The starting design is a nanobody modelled against a helix and the neighboring strands of SepF, a cell division protein from Fusobacteriaceae. Every structure and binding effect described here is computed, and none is measured.

The target sequence: MVADNNNVDIVFLKPSKFEDCVICAKYIKEDKIVNMNLSQLDDKDSRRVLDYVAGAIFITKADIVNVGNRIFCSVPVNKSFLNETDRESVRDYETEEEIIRG

The starting nanobody: QLQLVESGGGLVQAGGSMRLSCAASGSIADYKMGWHRQAPGKQRELVAAIAFSATKYDDSVKGRFTISRDNTKNTVYLQMNSLKVEDTAVYYCARRSNVNGRTENYWGQGTQVTVSS

In silico complex, binder last:
Amino acid sequence: MVADNNNVDIVFLKPSKFEDCVICAKYIKEDKIVNMNLSQLDDKDSRRVLDYVAGAIFITKADIVNVGNRIFCSVPVNKSFLNETDRESVRDYETEEEIIRG
Amino acid sequence: QLQLVESGGGLVQAGGSMRLSCAASGSIADYKMGWHRQAPGKQRELVAAIAFSATKYDDSVKGRFTISRDNTKNTVYLQMNSLKVEDTAVYYCARRSNVNGRTENYWGQGTQVTVSS
Repeated sequence: MVADNNNVDIVFLKPSKFEDCVICAKYIKEDKIVNMNLSQLDDKDSRRVLDYVAGAIFITKADIVNVGNRIFCSVPVNKSFLNETDRESVRDYETEEEIIRG
Repeated sequence: QLQLVESGGGLVQAGGSMRLSCAASGSIADYKMGWHRQAPGKQRELVAAIAFSATKYDDSVKGRFTISRDNTKNTVYLQMNSLKVEDTAVYYCARRSNVNGRTENYWGQGTQVTVSS
């Protein structure tokens, strides 16, 4: 369903069946940022999808980011990310505290 | 902050077996975990990695080492069989950071494995 994805950096996917793992892996191998919302899958199929895409993650050296609520994001090795759903991320950059303390 | 503590290292004769453990202070189930090693005077190198049920091994250990994990105990294991003198190194447990784009591994302090002939 992507007519011109050459300019697309990020793909949001919501797999409804295990076989959709092929599409997830395809975009990971294309070095896209791939956000996979697994909430429509039961626990078994969610694990099967993650098991399948883990191969592509290893091949491309991508990071896998757990964003919560059954959502996982694969980030290509050459991209940066900040996961604000994790408490530690608040302290890794210059903060409002650093700006104010001037 | 996530803490990783390796254990199980020591002295072993060539041909022997050893199991390393890495206890995490937090969940490991949804993260890329790995074992790395660093021999004296060499760079740290990936030995084995696990993400979900997929595993990857360095060619030098394939067939001899097995990475596994117990998500209920937040523990990663490295079973090392048919050990060689060349396997002598400090072994480090790692988890990929889930936090930012300047990502790095969280590292343990390491456990020494010494294989004598």

Numbering runs sequentially along each chain, without an antibody scheme. The nanobody's CDR2 covers the helix: Ala49, Ala51, Ala54 and Lys56 gather around target Phe58, Phe52 lies among target Leu50, Ile64 and Phe72, and Ser53 hydrogen-bonds to target Asp51. In CDR1, Asp30 hydrogen-bonds to target Asn66. CDR3 reaches from the strand carrying target Asp63 to the loop around target Phe81.

## Histidine at 96

What does histidine in place of Arg96 do? The design ranks about the same, so the start remains the running best. Arginine forms a salt bridge with target Asp63, while histidine finds no lasting partner, which suggests the bridge is dispensable here.

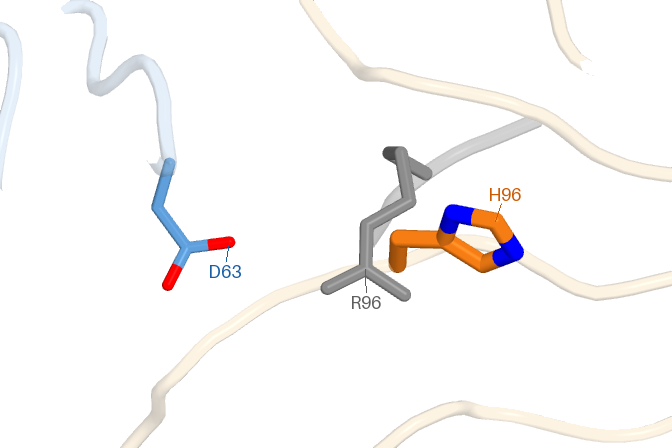
Histidine (orange) replaces Arg96 (gray), shown with target Asp63 (blue). Dashes in these pictures mark polar contacts in a single prediction; some don't hold up in repeat predictions, and the text doesn't count them.

## Phenylalanine at 103

How does phenylalanine in place of Thr103 fare? Computed binding goes up, and this becomes the running best. Threonine rests against target Phe81, whereas the ring only grazes target Glu96 in a shifted pose. These contacts do not explain the gain.

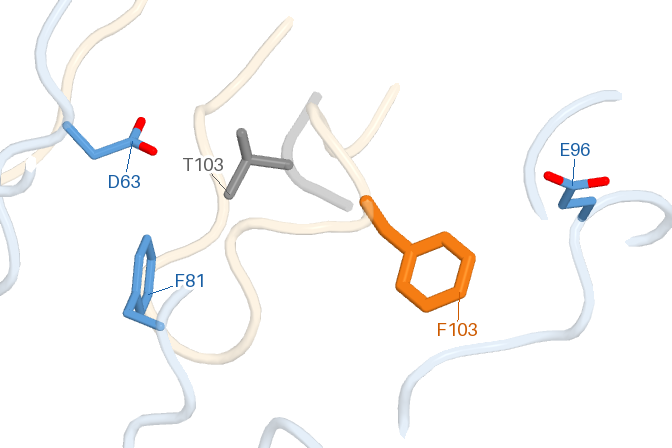
Phenylalanine replaces Thr103, with target Asp63, Phe81 and Glu96.

## Positions 51, 101 and 106

What about glutamine in place of Ala51, with tryptophans in place of Gly101 and Tyr106? The design scores below the running best. Gln51 still meets target Phe58, and Trp106 reaches target Arg91. However, the pose moves, and binder residues 101 and 98 lose hydrogen bonds to the backbone of target Phe81 and Asn66, respectively. No single mutation can be blamed.

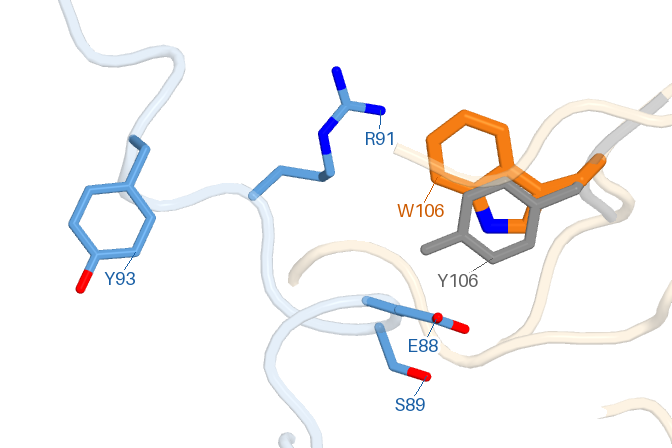
Tryptophan replaces Tyr106, with target Glu88, Ser89, Arg91 and Tyr93.

## Aspartate at 98

Does aspartate in place of Asn98 help? It is computed to be unfavorable. Asparagine hydrogen-bonds to the backbone of target Asn66, while aspartate lies against target Phe81 in an altered pose. Losing the side chain's hydrogen-bond donor, or adding charge near an acidic target, may be the cost.

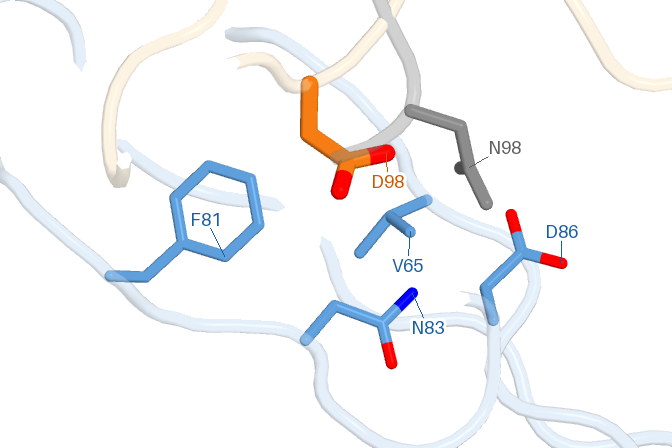
Aspartate replaces Asn98, with the old binder overlaid on the new pose beside target Val65, Phe81, Asn83 and Asp86.

## Leucine at 97

What happens with leucine in place of Ser97? Computed binding goes down sharply. Serine only brushes target Phe81, yet with leucine the nanobody has no reliable placement. Perhaps the larger side chain disturbs the shape of CDR3.

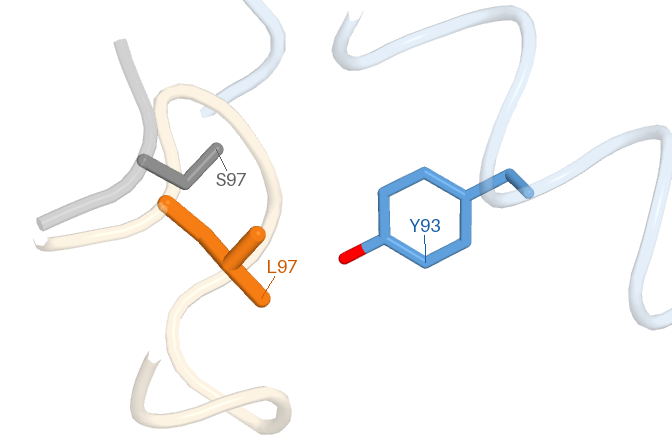
Leucine replaces Ser97, with target Tyr93.

## Phenylalanine at 96

Can phenylalanine serve in place of Arg96? It is predicted to be very damaging, leaving no convincing pose. Histidine also gives up the salt bridge to target Asp63 and is tolerated, so the likelier problem is this bulkier, wholly nonpolar ring.

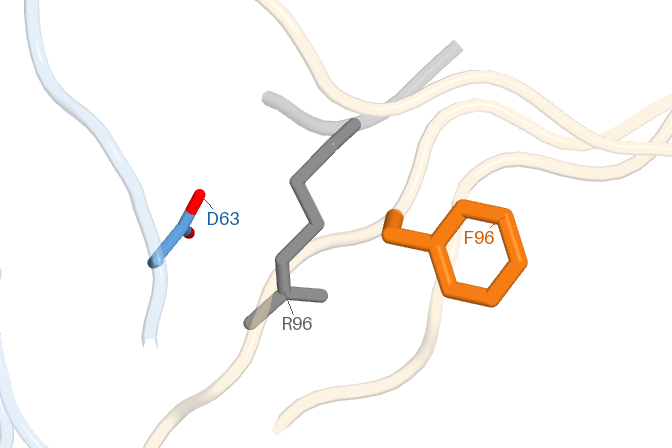
Phenylalanine replaces Arg96, with target Asp63.

## Positions 54, 97 and 106

What comes of asparagine in place of binder Ala54, plus phenylalanines in place of Ser97 and Tyr106? The design ranks far lower and cannot be placed with confidence. The alanine sits against target Ala54 and Phe58, while the other two original residues hardly reach the target. Bulk at 97 is again a suspect, though it is not isolated here.

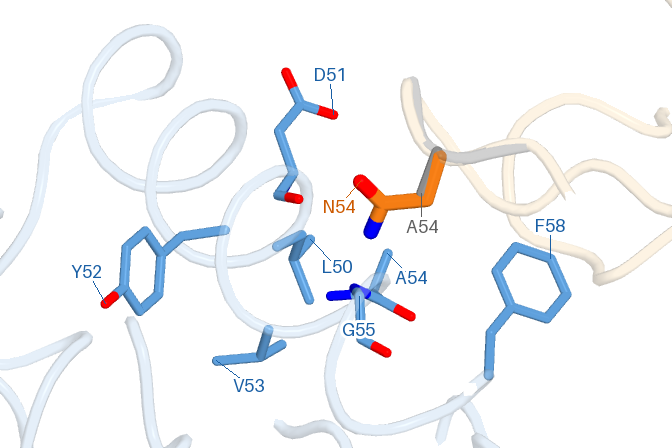
Asparagine replaces binder Ala54, overlaid on the earlier pose with target residues including Asp51, Ala54 and Phe58.

## Asparagine at 52

How does asparagine do in place of Phe52? It scores far below the running best. The ring touches target Leu50, Asp51, Ala54, Ile64 and Phe72, and without it no dependable pose emerges. A small polar amide probably cannot cover this mostly hydrophobic patch.

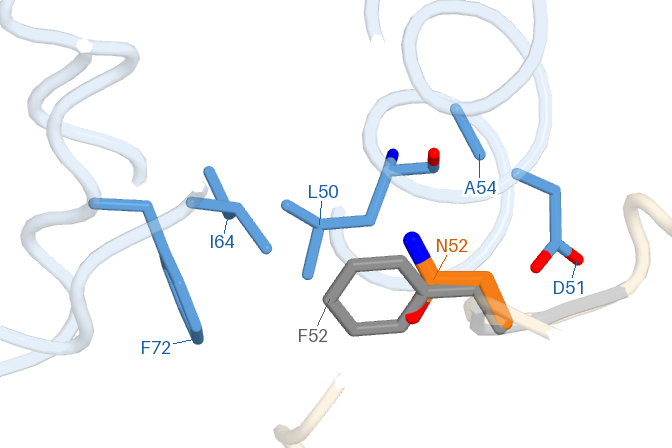
Asparagine replaces Phe52, overlaid on the earlier pose with target Leu50, Asp51, Ala54, Ile64 and Phe72.

## Leucine at 30

Is leucine useful in place of Asp30? It is computed to be strongly unfavorable, and the pose becomes uncertain. Aspartate hydrogen-bonds to target Asn66 and leans on target Phe72. Leucine has a similar branched shape but cannot form that bond.

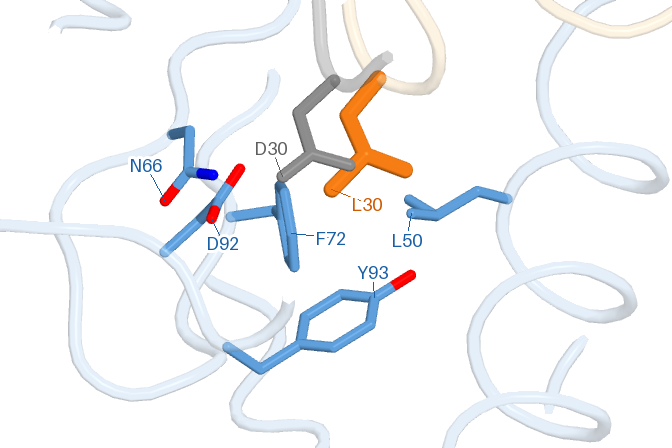
Leucine replaces Asp30, with target residues including Leu50, Asn66 and Phe72.

## Glycine at 30

And glycine in place of Asp30? This also ranks far lower, without a settled pose. Since both a nonpolar side chain and no side chain fare badly, aspartate's bond to target Asn66 probably matters.

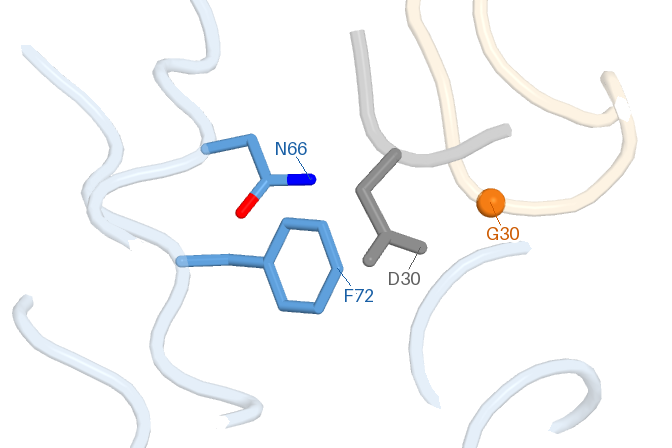
Glycine replaces Asp30, with target Asn66 and Phe72.

## Positions 54, 98 and 106

What about valine in place of binder Ala54, histidine in place of Asn98 and phenylalanine in place of Tyr106? The design scores above the running best, and all three mutations carry forward. Val54 adds contact with target Asp51, His98 lies on target Val65 without asparagine's hydrogen bonds, and Phe106 has no consistent partner.

As the pose shifts, binder Lys32 gains a salt bridge to target Asp63, and binder Phe103 settles against target Asp63, Ile64, Val65 and Val75. That seating may contribute, but the credit belongs to the mutations as a group.

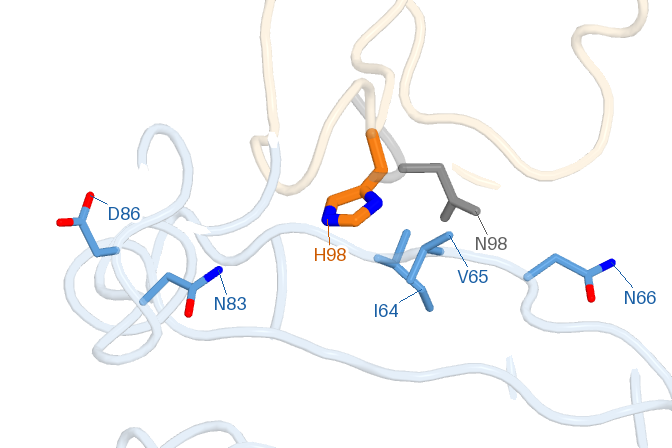
Histidine replaces Asn98, with target residues including Val65, Asn66 and Asn83.

## Positions 30, 54 and 103

How do phenylalanine in place of Asp30, isoleucine in place of Val54 and tryptophan in place of Phe103 combine? Computed binding goes down steeply, and no trustworthy pose remains. All three enlarge side chains already touching the target. The earlier mutations at 30 suggest that losing aspartate could be enough.

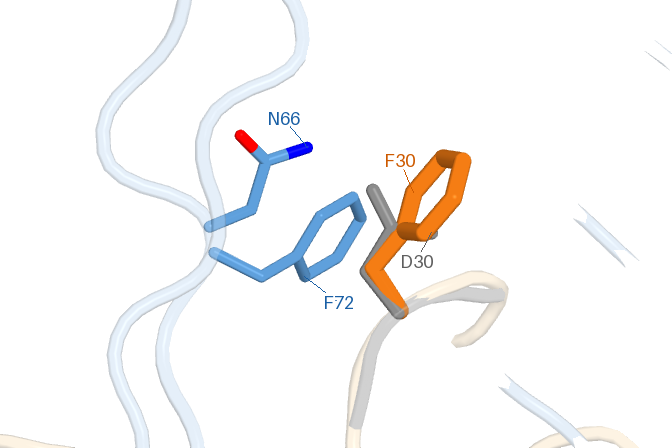
Phenylalanine replaces Asp30, overlaid on the earlier pose with target Asn66 and Phe72.

## Tryptophan at 55

What does tryptophan in place of Thr55 bring? The design ranks lower. Both side chains merely skim target Phe58, so the large ring adds no real packing. The contacts leave the drop unexplained.

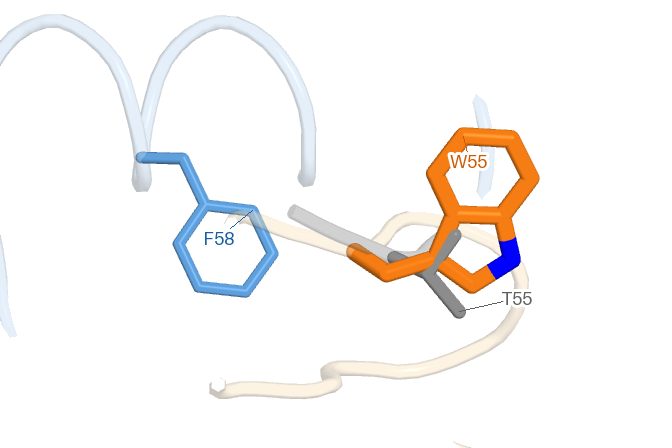
Tryptophan replaces Thr55, with target Phe58.

## Positions 101, 102 and 103

What if CDR3 has serines in place of Gly101 and Arg102, and leucine in place of Phe103? The combination is predicted to be highly damaging, with no clear pose. Gly101 and Arg102 scarcely touch the target, while Phe103 covers its strands. Losing that ring or glycine's flexibility could be responsible.

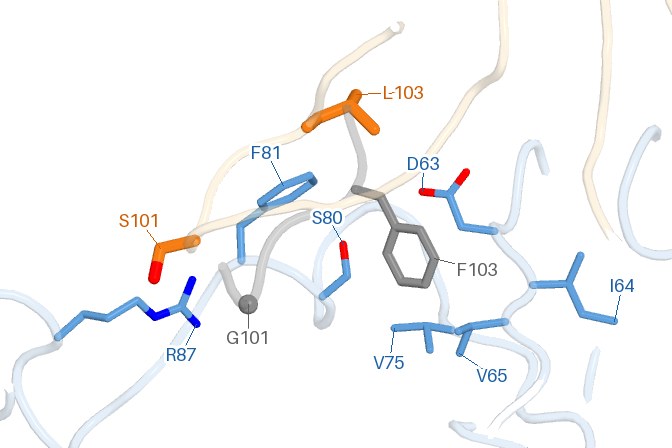
Leucine replaces Phe103 and serine replaces Gly101, overlaid on the earlier pose with target residues including Asp63, Val65, Val75 and Ser80.

## Positions 51, 52 and 103

What follows from leucine in place of Ala51, glutamate in place of Phe52 and arginine in place of Phe103? The design scores far below the running best. In a shifted pose, Leu51 gains hydrophobic contacts, and Arg103 forms a salt bridge with target Asp63 as binder Lys32 loses its own. But both aromatic rings are gone from the target's strands, and Glu52 puts negative charge beside target Asp51. Those costs plausibly outweigh the gains.

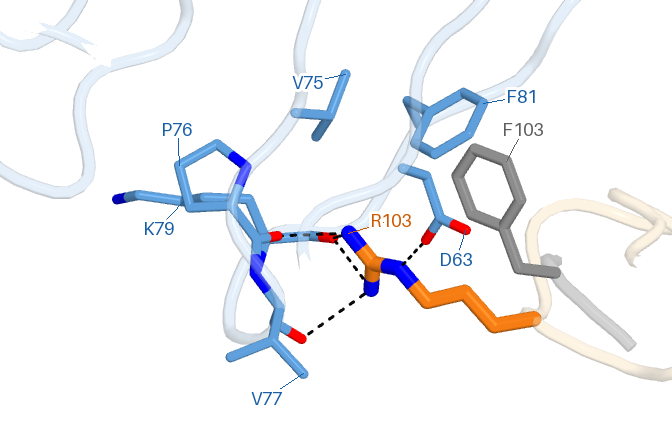
Arginine replaces Phe103, with the old binder overlaid on the new pose beside target residues including Asp63, Pro76, Val77 and Lys79.

## Positions 53, 96 and 100

How about proline in place of Ser53, lysine in place of Arg96 and valine in place of Asn100? The design ranks much lower, and its placement is unresolved. Ser53 hydrogen-bonds to target Asp51 through both backbone and side chain, and proline can donate neither bond. Arg96 pairs with target Asp63, while Asn100 has no steady partner. Proline is a reasonable suspect, but it is not tested alone.

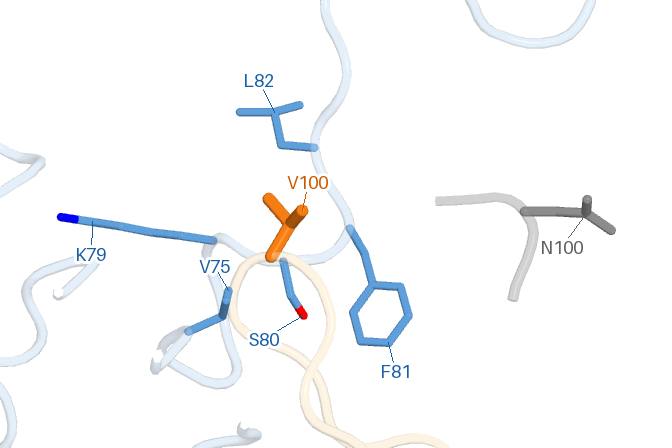
Valine replaces Asn100, overlaid on the earlier pose with target residues including Ser80, Phe81 and Leu82.

## Leucine at 51

What does leucine in place of Ala51 do by itself? It is predicted to be strongly advantageous, and the design becomes the running best. Alanine reaches only target Phe58, whereas leucine also meets target Ala54, Ile57 and Ile64. Filling this hydrophobic space apparently outweighs binder Lys32 losing its bonds to target Ala62 and Asp63. The earlier combination containing Leu51 therefore probably suffers from Glu52, Arg103 or both.

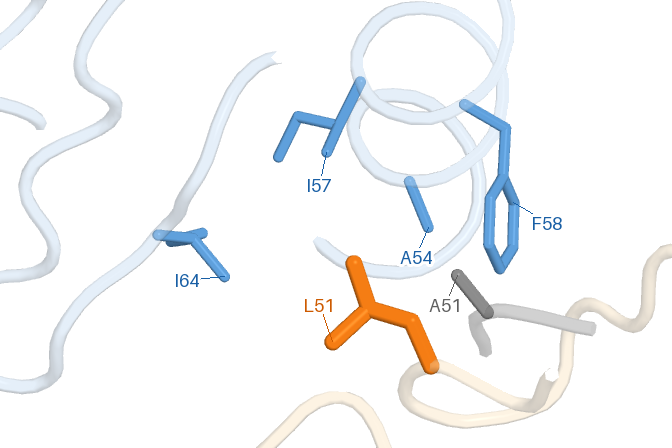
Leucine replaces Ala51, with target Ala54, Ile57, Phe58 and Ile64.

## What SepF wants from a binder

The best design overall carries Leu51, Val54, His98, Phe103 and Phe106. It ranks far higher than the start, with a confidently predicted interface.

Its sequence: QLQLVESGGGLVQAGGSMRLSCAASGSIADYKMGWHRQAPGKQRELVAAILFSVTKYDDSVKGRFTISRDNTKNTVYLQMNSLKVEDTAVYYCARRSHVNGRFENFWGQGTQVTVSS

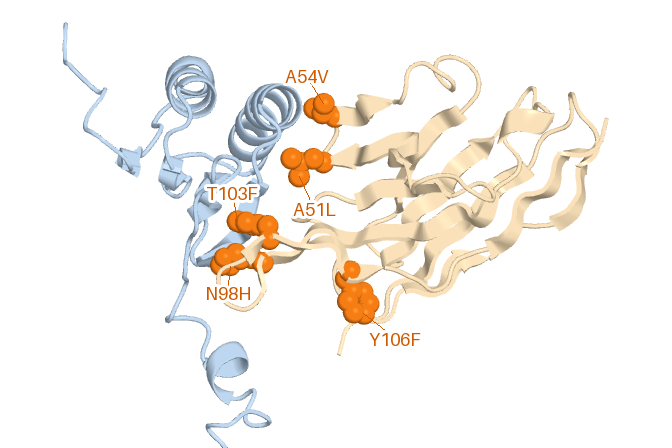
The final complex shows the target in pale blue and the binder in pale orange, with side chains that differ from the start as orange spheres.

The predictions favor a hydrophobic center in CDR2: leucine at 51 between target Phe58 and Ile64, and phenylalanine at 52 against target Leu50, Ile64 and Phe72. Another phenylalanine at 103 covers the strands near target Val65 and Val75. Around these, they favor keeping binder Asp30 and Ser53 as hydrogen-bond partners for target Asn66 and Asp51, though the case for Ser53 is less direct. Binder Val54, His98 and Phe106 are supported only as a set.

The predictions disfavor polar or acidic residues at binder position 52, removing aspartate at 30, and adding bulk at 97. They also count against tryptophan at 55, phenylalanine at 96 and aspartate at 98. Individual salt bridges to target Asp63 appear to matter less than well-fitted nonpolar side chains.